Binder design against an Activator of Hsp90 ATPase homologue

The target is the Activator of Hsp90 ATPase homologue 1/2-like C-terminal domain-containing protein from Rhodobacterales.

Target sequence: MTEPIVKTIVVNAAPQRAFDVFVNRIAKWWPLDGHAVSAAQGQPALAVVIEPRVGGAVYETMFDGTRSDWGEVLVFEENKRLAFSWHPGTNKDRPTRVEVAFESQGDQQTKVTLTHSGWEVWATEASGKRTGYDSGWDHVLGECYARAVMN

Starting binder: QDDEAADEREEQALERIYAALQKMRKTDEVSPWALWMMVDLLERIEKKAKRSKKHHGKHSKYSKKRQREIWPLLYLLKRRSEEKERRKRQ

Backbone model:
């Protein structure tokens, strides 16, 4: 019940665009009003950022202007693979891991695979947390990101 | 000063959590992601209170009262959300 979440979509864009939209335009497509630390208080986040380098932060600017770190970039293979630790609103010393791979399917198509793993850090709560993220990624990746890539 | 401002931010956070939960209940639009974020925030508030010096002032009393109202509603909505997700997978 704690195996990785794996979400796969195909977008009608080359890997360069798919990667660029994911990393550099995340504030434009991330659903800031429901999928952020700010949402715990019923408020939209103001922004989200991925710093594009290993060791870079992944963070939101909360509704009140304060910064809340979600994680740290662990892998940054431009146009191919991004991974970051994941602890929005929780203990940064016990993160899960999100990895996103971008694989060409032809000149104008990319298979994007998101893998969210490391659920064992939550012990008995892992199954419940995983279930919440499973449906969340369907919306975030399968709807919001996918739409942004195609616009 | 600093303690007073931090107390006010915490009280506002508790108010916002409660309002958000009431909205989820009223609209039946429950976000599992948001519910887990709420649990995590409330646990931080409780942990912080346990580490503070013993104090029984206005803030401590307000916080305890509000949390007694929040946890049952949060638990109810989490249970509903988990049941809804289970049914989707069957």
């Amino acid at each position: 019940m704690t195996e990785p979440i794996v979400k796969t979509i195909v977008v009608n864009a080359a890997p360069q665009r798919a990667f660029d939209v994911f990393v550099n335009r995340i504030a434009k497509w991330w659903p800031l009003d429901g999928h952020a630390v700010s949402a715990a208080q019923g408020q939209p986040a103001l922004a989200v950022v991925i710093e594009p380098r290993v060791g870079g932060a992944v963070y939101e600017t909360m509704f009140d202007g304060t910064r809340s770190d979600w994680g740290e970039v662990l892998v940054f293979e431009e146009n191919k693979r991004l991974a970051f630790s994941w602890h929005p609103g929780t203990n940064k010393d016990r993160p899960t891991r999100v990895e996103v791979a971008f694989e060409s399917q032809g000149d104008q198509q990319t298979k994007v695979t998101l893998t969210h793993s490391g659920w064992e850090v939550w012990a008995t709560e892992a199954s419940g947390k995983r279930t919440g993220y499973d449906s969340g990624w369907d919306h975030v990746l399968g709807e919001c990101y996918a739409r942004a890539v195609m616009n | 000063q600093d303690d007073e401002a931090a107390d006010e931010r915490e009280e506002q956070a508790l108010e916002r959590i409660y309002a958000a939960l009431q909205k989820m209940r009223k609209t039946d639009e429950v976000s599992p992601w948001a519910l887990w974020m709420m649990v995590d925030l409330l646990e931080r508030i409780e942990k912080k209170a346990k580490r503070s010096k013993k104090h029984h002032g206005k803030h401590s009393k307000y916080s305890k009262k509000r949390q007694r109202e929040i946890w049952p509603l949060l638990y109810l909505l989490k249970r509903r959300s988990e049941e809804k997700e289970r049914r989707k997978r069957q």

All structures, and every verdict on binding, are computed rather than measured.

1. Assume the binder's tryptophan 33 becomes valine and arginine 89 becomes histidine. Trp33 nestles among the target's Trp30, His35, Trp86, Tyr133, Gly136 and Trp137, while Arg89 forms a salt bridge with its Asp134. Is binding predicted to drop? Result: Yes, sharply, and no reliable complex emerges. Valine probably cannot fill the aromatic pocket, though the arginine's loss may also contribute.

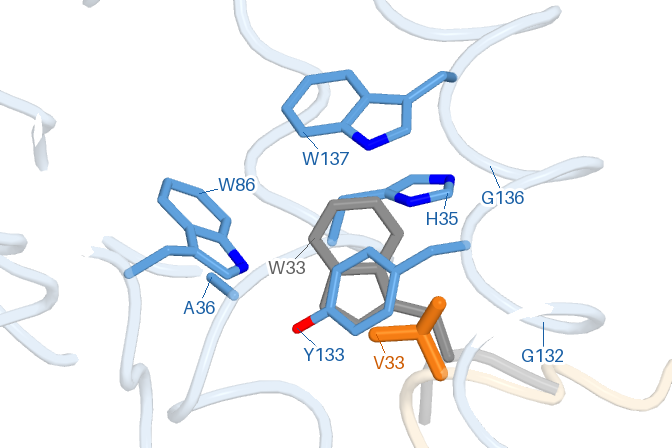
Tryptophan 33 to valine near the target's His35, Trp86, Tyr133 and Trp137, with the old side chain gray, the new orange and target residues blue. Dashes in these pictures mark polar contacts in a single prediction; the text counts only contacts that most of the models share.

2. Binder Leu41, in helix 2, rests against the target's Gln41. Where does leucine 41 to phenylalanine land relative to the working design, still the starting sequence? Result: Far below it in predicted binding. The binder's placement becomes uncertain, perhaps because the rigid ring does not fit.

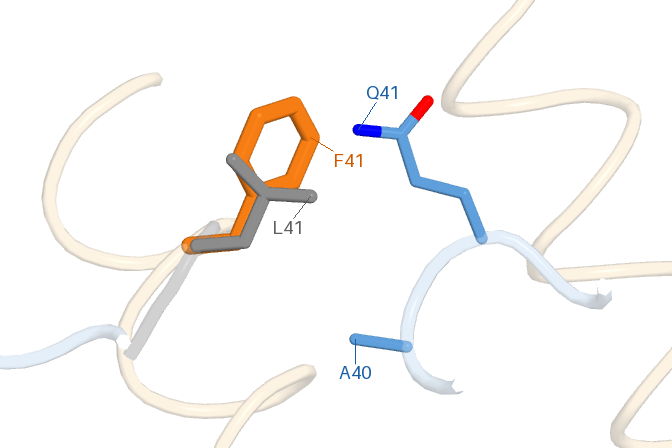
Leucine 41 to phenylalanine beside the target's Ala40 and Gln41.

3. Binder Glu85, in helix 3, leans on the target's Thr131. Which way, if any, does glutamate 85 to alanine move binding? Result: Neither way, by prediction. Alanine only grazes Thr131, so this contact seems dispensable.

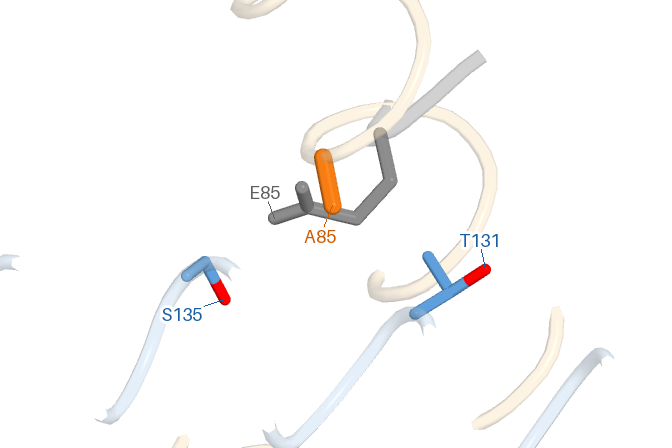
Glutamate 85 to alanine near the target's Thr131 and Ser135.

4. Binder Ile17 skims the target's Ala40 and Gln41, while Asp40 touches its Thr90 and forms a salt bridge with Lys129. Should we expect isoleucine 17 to valine plus aspartate 40 to asparagine to change binding? Result: Yes, for the better in the prediction, and both mutations enter the working design. Val17 stays marginal, and Leu41 loses the target's Gln41. Asn40 lies against the target's Gly89 and Thr90 and hydrogen-bonds to the Pro88 backbone. An amide can donate that bond where a carboxylate cannot, a plausible but unisolated cause.

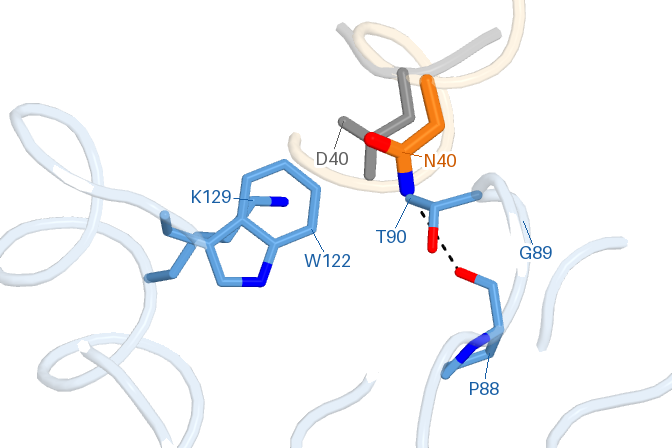
Aspartate 40 to asparagine among the target's Pro88, Gly89, Thr90 and Lys129.

5. Suppose binder arginine 44, hydrogen-bonded to the target's Gly89 backbone, becomes glutamate. Is binding predicted to fall? Result: No, it stays level, and Arg44 remains. Glutamate merely brushes the target's Gly89, Thr90 and Asn91, suggesting that the bond adds little.

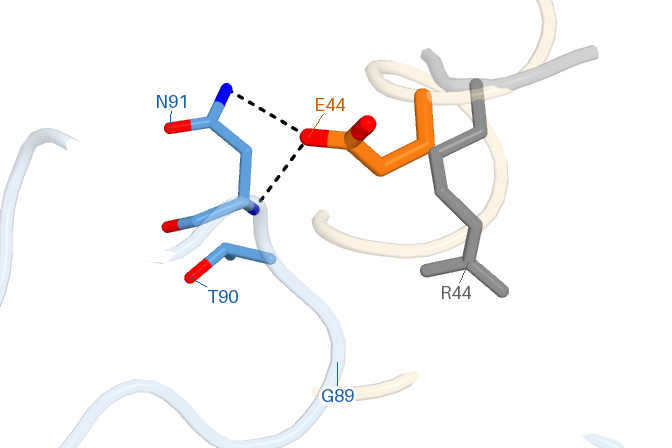
Arginine 44 to glutamate by the target's Gly89, Thr90 and Asn91.

6. Binder Arg16, in helix 1, hydrogen-bonds to the target's Gln41 and touches Phe63; Arg44 bonds to the Gly89 backbone. Where does arginine 16 to histidine with arginine 44 to leucine land? Result: Below the working design in predicted binding. His16 keeps the same partners, Leu44 loses its bond, and Trp33 parts from the target's Trp30, Trp86 and Trp137. That loosened anchor may explain the decline, but neither mutation can be singled out.

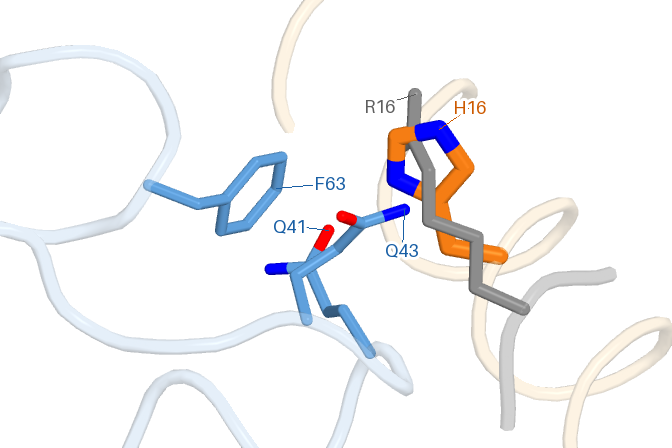
Arginine 16 to histidine near the target's Gln41 and Phe63.

7. Binder Ser31, in a loop, hydrogen-bonds to the target's Gly34 backbone. In which direction, if any, does serine 31 to tyrosine shift binding? Result: Downward, as computed. Tyrosine rests on Gly34 without the bond, although Trp33 gains one to the target's Gly132 backbone. A small polar group probably fits better here.

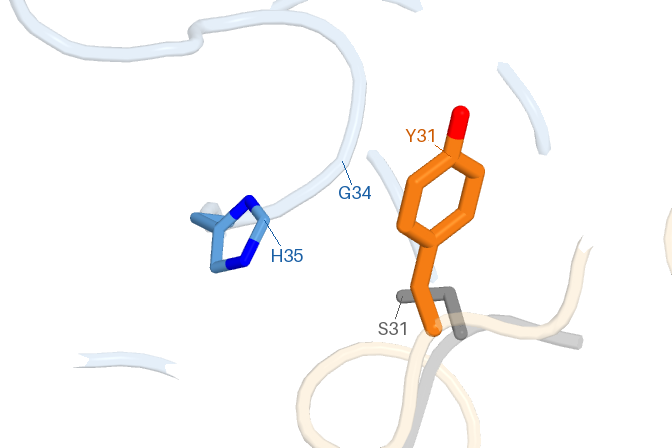
Serine 31 to tyrosine beside the target's Gly34 and His35.

8. Binder Ala13, in helix 1, sits against the target's Gln41. Should alanine 13 to aspartate leave binding intact or change it? Result: Change it, for the worse, the prediction says. Aspartate adds a hydrogen bond to Gln41, which may not repay the cost of partly burying a charge.

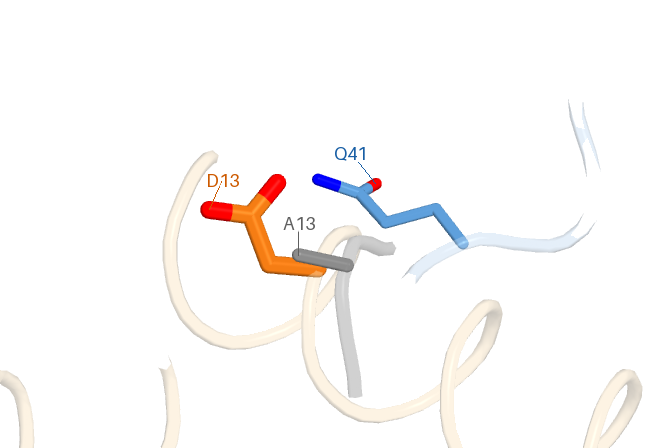
Alanine 13 to aspartate beside the target's Gln41.

9. Assume binder tryptophan 36, which lies over the target's Gly128 and Lys129, becomes glutamine. Is binding predicted to drop? Result: No, it is predicted to rise, and Gln36 joins the working design. Glutamine still touches Lys129. Binder Glu43 trades an unfavorable approach to the target's Glu125 for a salt bridge with Lys129, and Glu82 hydrogen-bonds to the target's Thr131 as Glu85 lets go of it. Removing the bulky ring may let these polar partners meet.

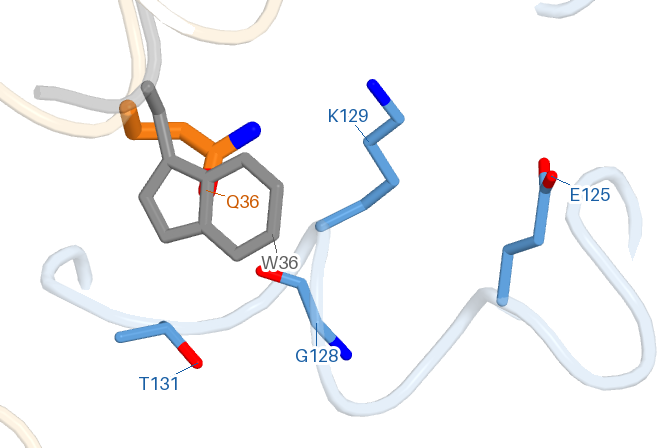
Tryptophan 36 to glutamine near the target's Glu125, Gly128, Lys129 and Thr131.

10. Binder Glu46 has no lasting target contact, and Lys47 just reaches the target's Asn91. Where does glutamate 46 to alanine with lysine 47 to arginine land? Result: Far below the working design in modelled binding. Ala46 finds no partner. Arg47 nears the target's Arg94 and Glu85 nears its Asp134, both like-charge pairings, while Ala34 and Glu82 lose their contacts. Repulsion may contribute, but the pair obscures the cause.

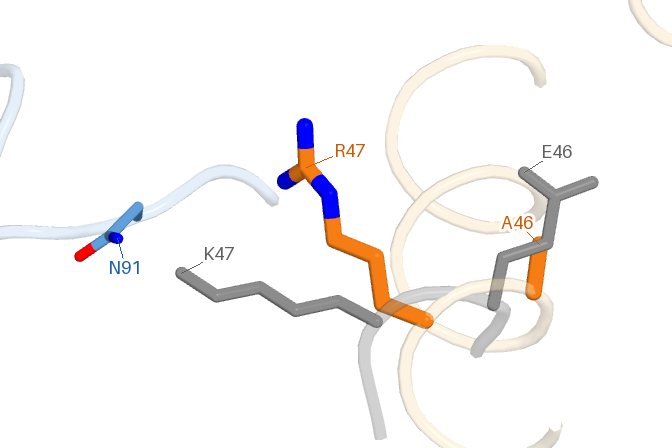
Lysine 47 to arginine and glutamate 46 to alanine, with the target's Asn91.

11. Binder Ala20 lightly touches the target's Gln41 and Gly42. Which way, if any, does alanine 20 to valine move binding? Result: No clear change is predicted, and Ala20 stays. Valine remains peripheral, and new bonds from binder Lys47 to the target's Asp93 and from Lys78 to its Gly128 backbone bring no evident benefit.

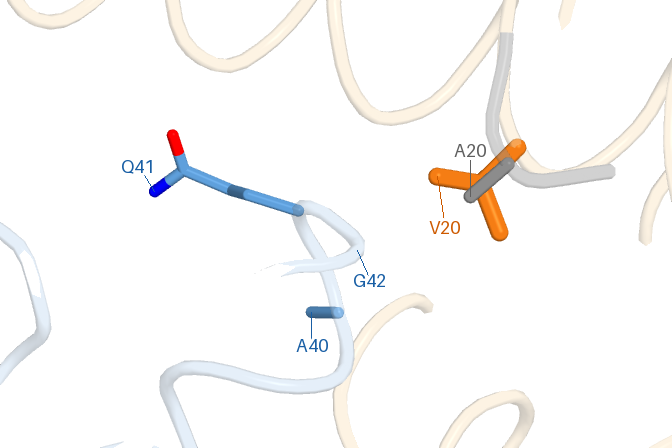
Alanine 20 to valine near the target's Ala40, Gln41 and Gly42.

12. Binder Asn40 hydrogen-bonds to the target's Pro88 backbone and Lys129, and Arg44 to its Gly89 backbone. Should we expect asparagine 40 to aspartate plus arginine 44 to glutamate to alter binding? Result: Yes, it is predicted to weaken. Asp40 regains the Lys129 salt bridge, but both backbone bonds vanish, as does Glu82's bond to the target's Thr131. Since Glu44 alone was tolerated in step 5, losing the amide is the likelier cause.

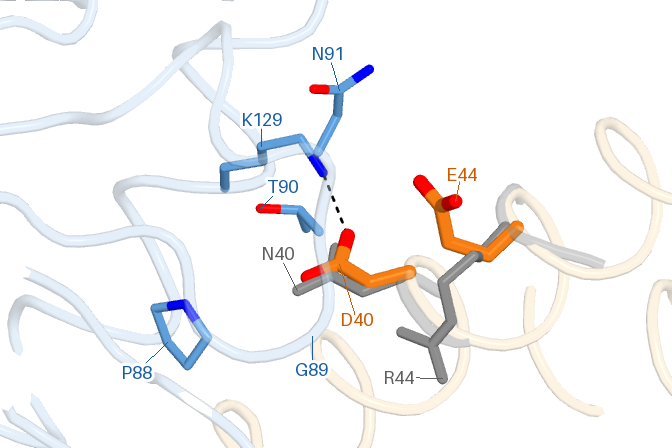
Asparagine 40 to aspartate and arginine 44 to glutamate near the target's Pro88, Gly89, Thr90 and Lys129.

13. Suppose binder alanine 13, against the target's Gln41, becomes isoleucine, and proline 32, grazing its Gly132 and Ser135, becomes valine. Is binding predicted to fall? Result: Yes. Ile13 keeps Gln41 and Val32 meets the target's Thr131 and Gly132, but Gln36 loses the target's Lys129. Either branched side chain might nudge the binder out of position.

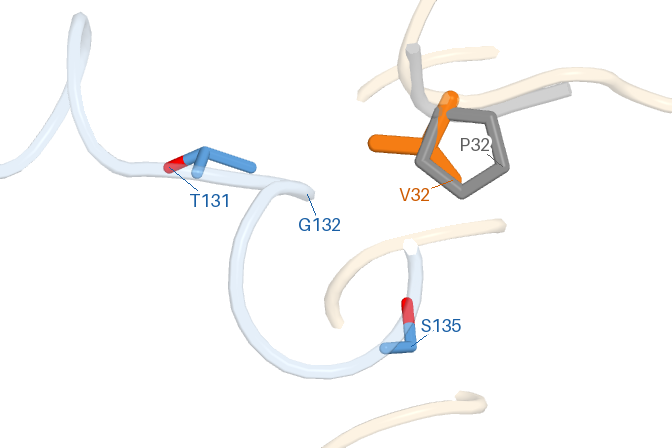
Proline 32 to valine near the target's Thr131, Gly132 and Ser135.

14. Binder Gln36 touches the target's Lys129, and Lys47 skims its Asn91. Where does glutamine 36 to tyrosine with lysine 47 to serine land? Result: Below the working design in predicted binding. Ser47 loses touch with the target. Tyr36 reaches its Lys129 and Tyr133, but Trp33 slips from Trp30, Trp86 and Trp137. As in step 9, a ring at 36 seems unhelpful, though serine may share the blame.

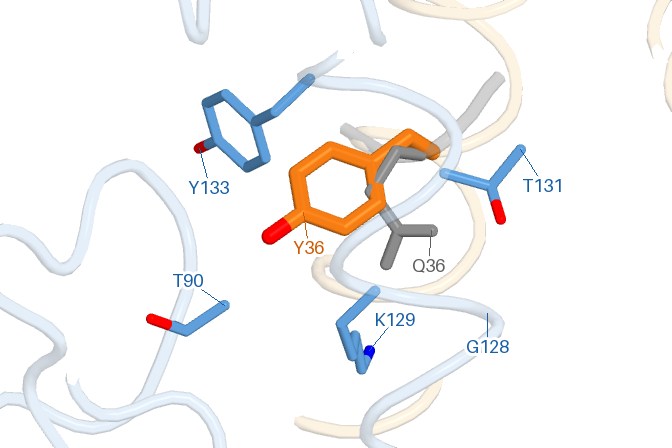
Glutamine 36 to tyrosine near the target's Gly128, Lys129 and Tyr133.

15. Binder Lys47 sits at the fringe, by the target's Asn91. In which direction, if any, does lysine 47 to arginine alone shift binding? Result: Computed binding holds steady, and Lys47 stays. Arginine makes the same faint contact. This points to Ala46, alone or combined with Arg47, in step 10; perhaps Glu46 supports the binder's own structure.

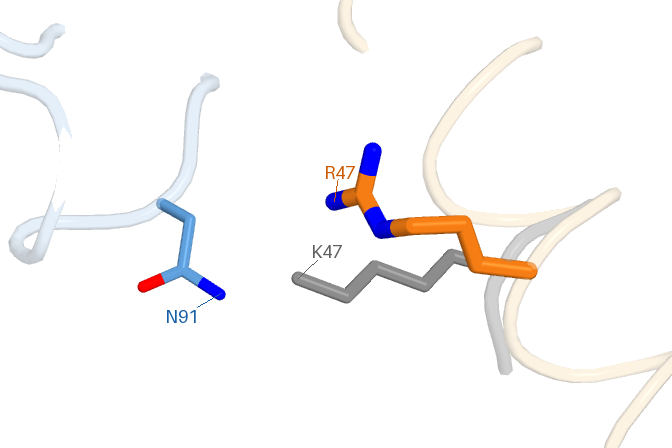
Lysine 47 to arginine beside the target's Asn91.

16. Binder Lys88, in helix 3, makes no persistent target contact. Should lysine 88 to glutamate leave binding intact or change it? Result: Leave it intact, by prediction, and the mutation is not kept. Glutamate also stays clear of the target, probably making the charge irrelevant.

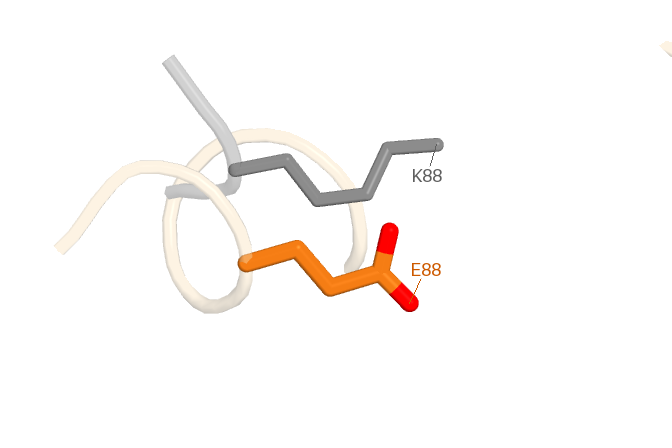
Lysine 88 to glutamate, with no target residue near enough to draw.

17. Assume binder methionine 37 becomes isoleucine and asparagine 40 becomes aspartate. Met37 fits against the target's Ala36, Val37, Ala40 and Pro88, and Asn40 bonds to Pro88 and Lys129. Is binding predicted to drop? Result: Yes, steeply. Ile37 loses Ala36 and Pro88. Asp40 gives up the backbone bond and pairs with Lys129, whose salt bridge to binder Glu43 disappears. Both mutations loosen the hold on Pro88, so both may matter.

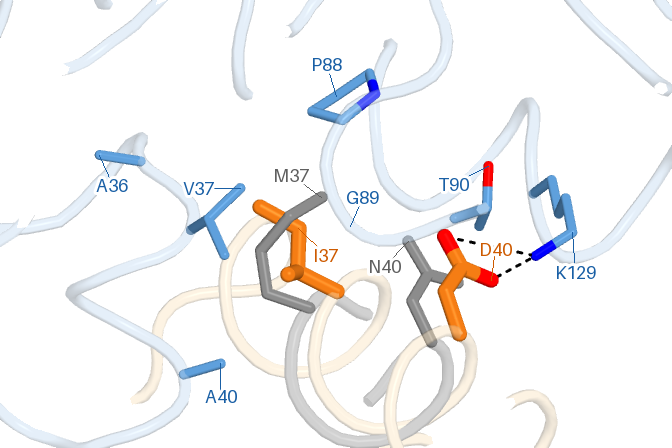
Methionine 37 to isoleucine and asparagine 40 to aspartate near the target's Ala36, Val37, Ala40, Pro88 and Lys129.

18. Binder Met37 spans the target's Ala36, Val37, Ala40 and Pro88, while His55 lies in a loop without stable target contact. Where does methionine 37 to isoleucine with histidine 55 to arginine land? Result: Far below the working design in predicted binding. Arg55 finds no partner, and Ile37 again loses Ala36 and Pro88. Though never tested alone, the shorter, branched isoleucine is the likely cause.

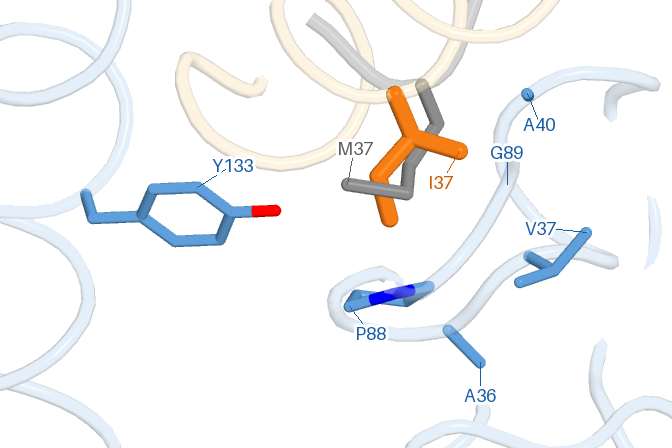
Methionine 37 to isoleucine among the target's Ala36, Val37, Ala40 and Pro88.

The best design overall comes from step 9 and carries isoleucine 17 to valine, tryptophan 36 to glutamine and aspartate 40 to asparagine. Its predicted binding is far better than the starting binder's, with a confidently modelled interface.

Final binder: QDDEAADEREEQALERVYAALQKMRKTDEVSPWALQMMVNLLERIEKKAKRSKKHHGKHSKYSKKRQREIWPLLYLLKRRSEEKERRKRQ

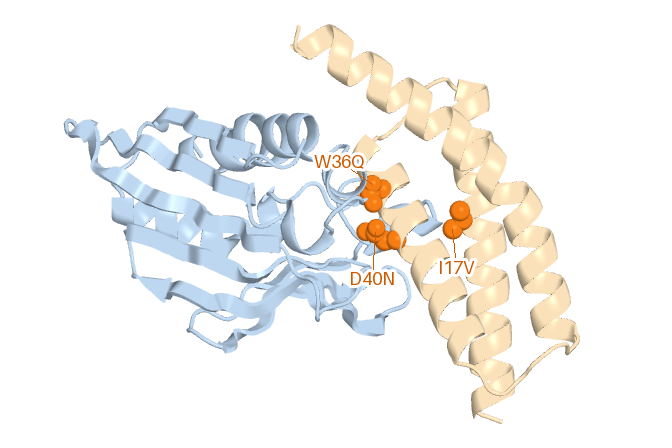
The final complex, with the target pale blue, the binder pale orange and side chains that differ from the start as orange spheres.

The predictions favor an interface carried by binder helix 2: a large aromatic Trp33 in the target's aromatic pocket, and a long, flexible Met37 reaching from the target's Ala36 to Pro88. Beside them they favor amides, with Asn40 bonding to the target's Pro88 backbone and Gln36 apparently leaving room for Glu43 to pair with the target's Lys129. Binder Ala13 and Arg16 meet the target's Gln41, Glu82 its Thr131, and Arg89 its Asp134. Positions 20, 44, 47, 85 and 88 each tolerate a substitution.

The predictions disfavor aromatic rings at binder positions 31, 36 and 41 and aspartate at 13. Paired mutations also caution against valine at 33, isoleucine at 37, aspartate at 40 and alanine at 46. Extra contacts alone do not ensure better predicted binding, especially when Trp33 loosens in its pocket.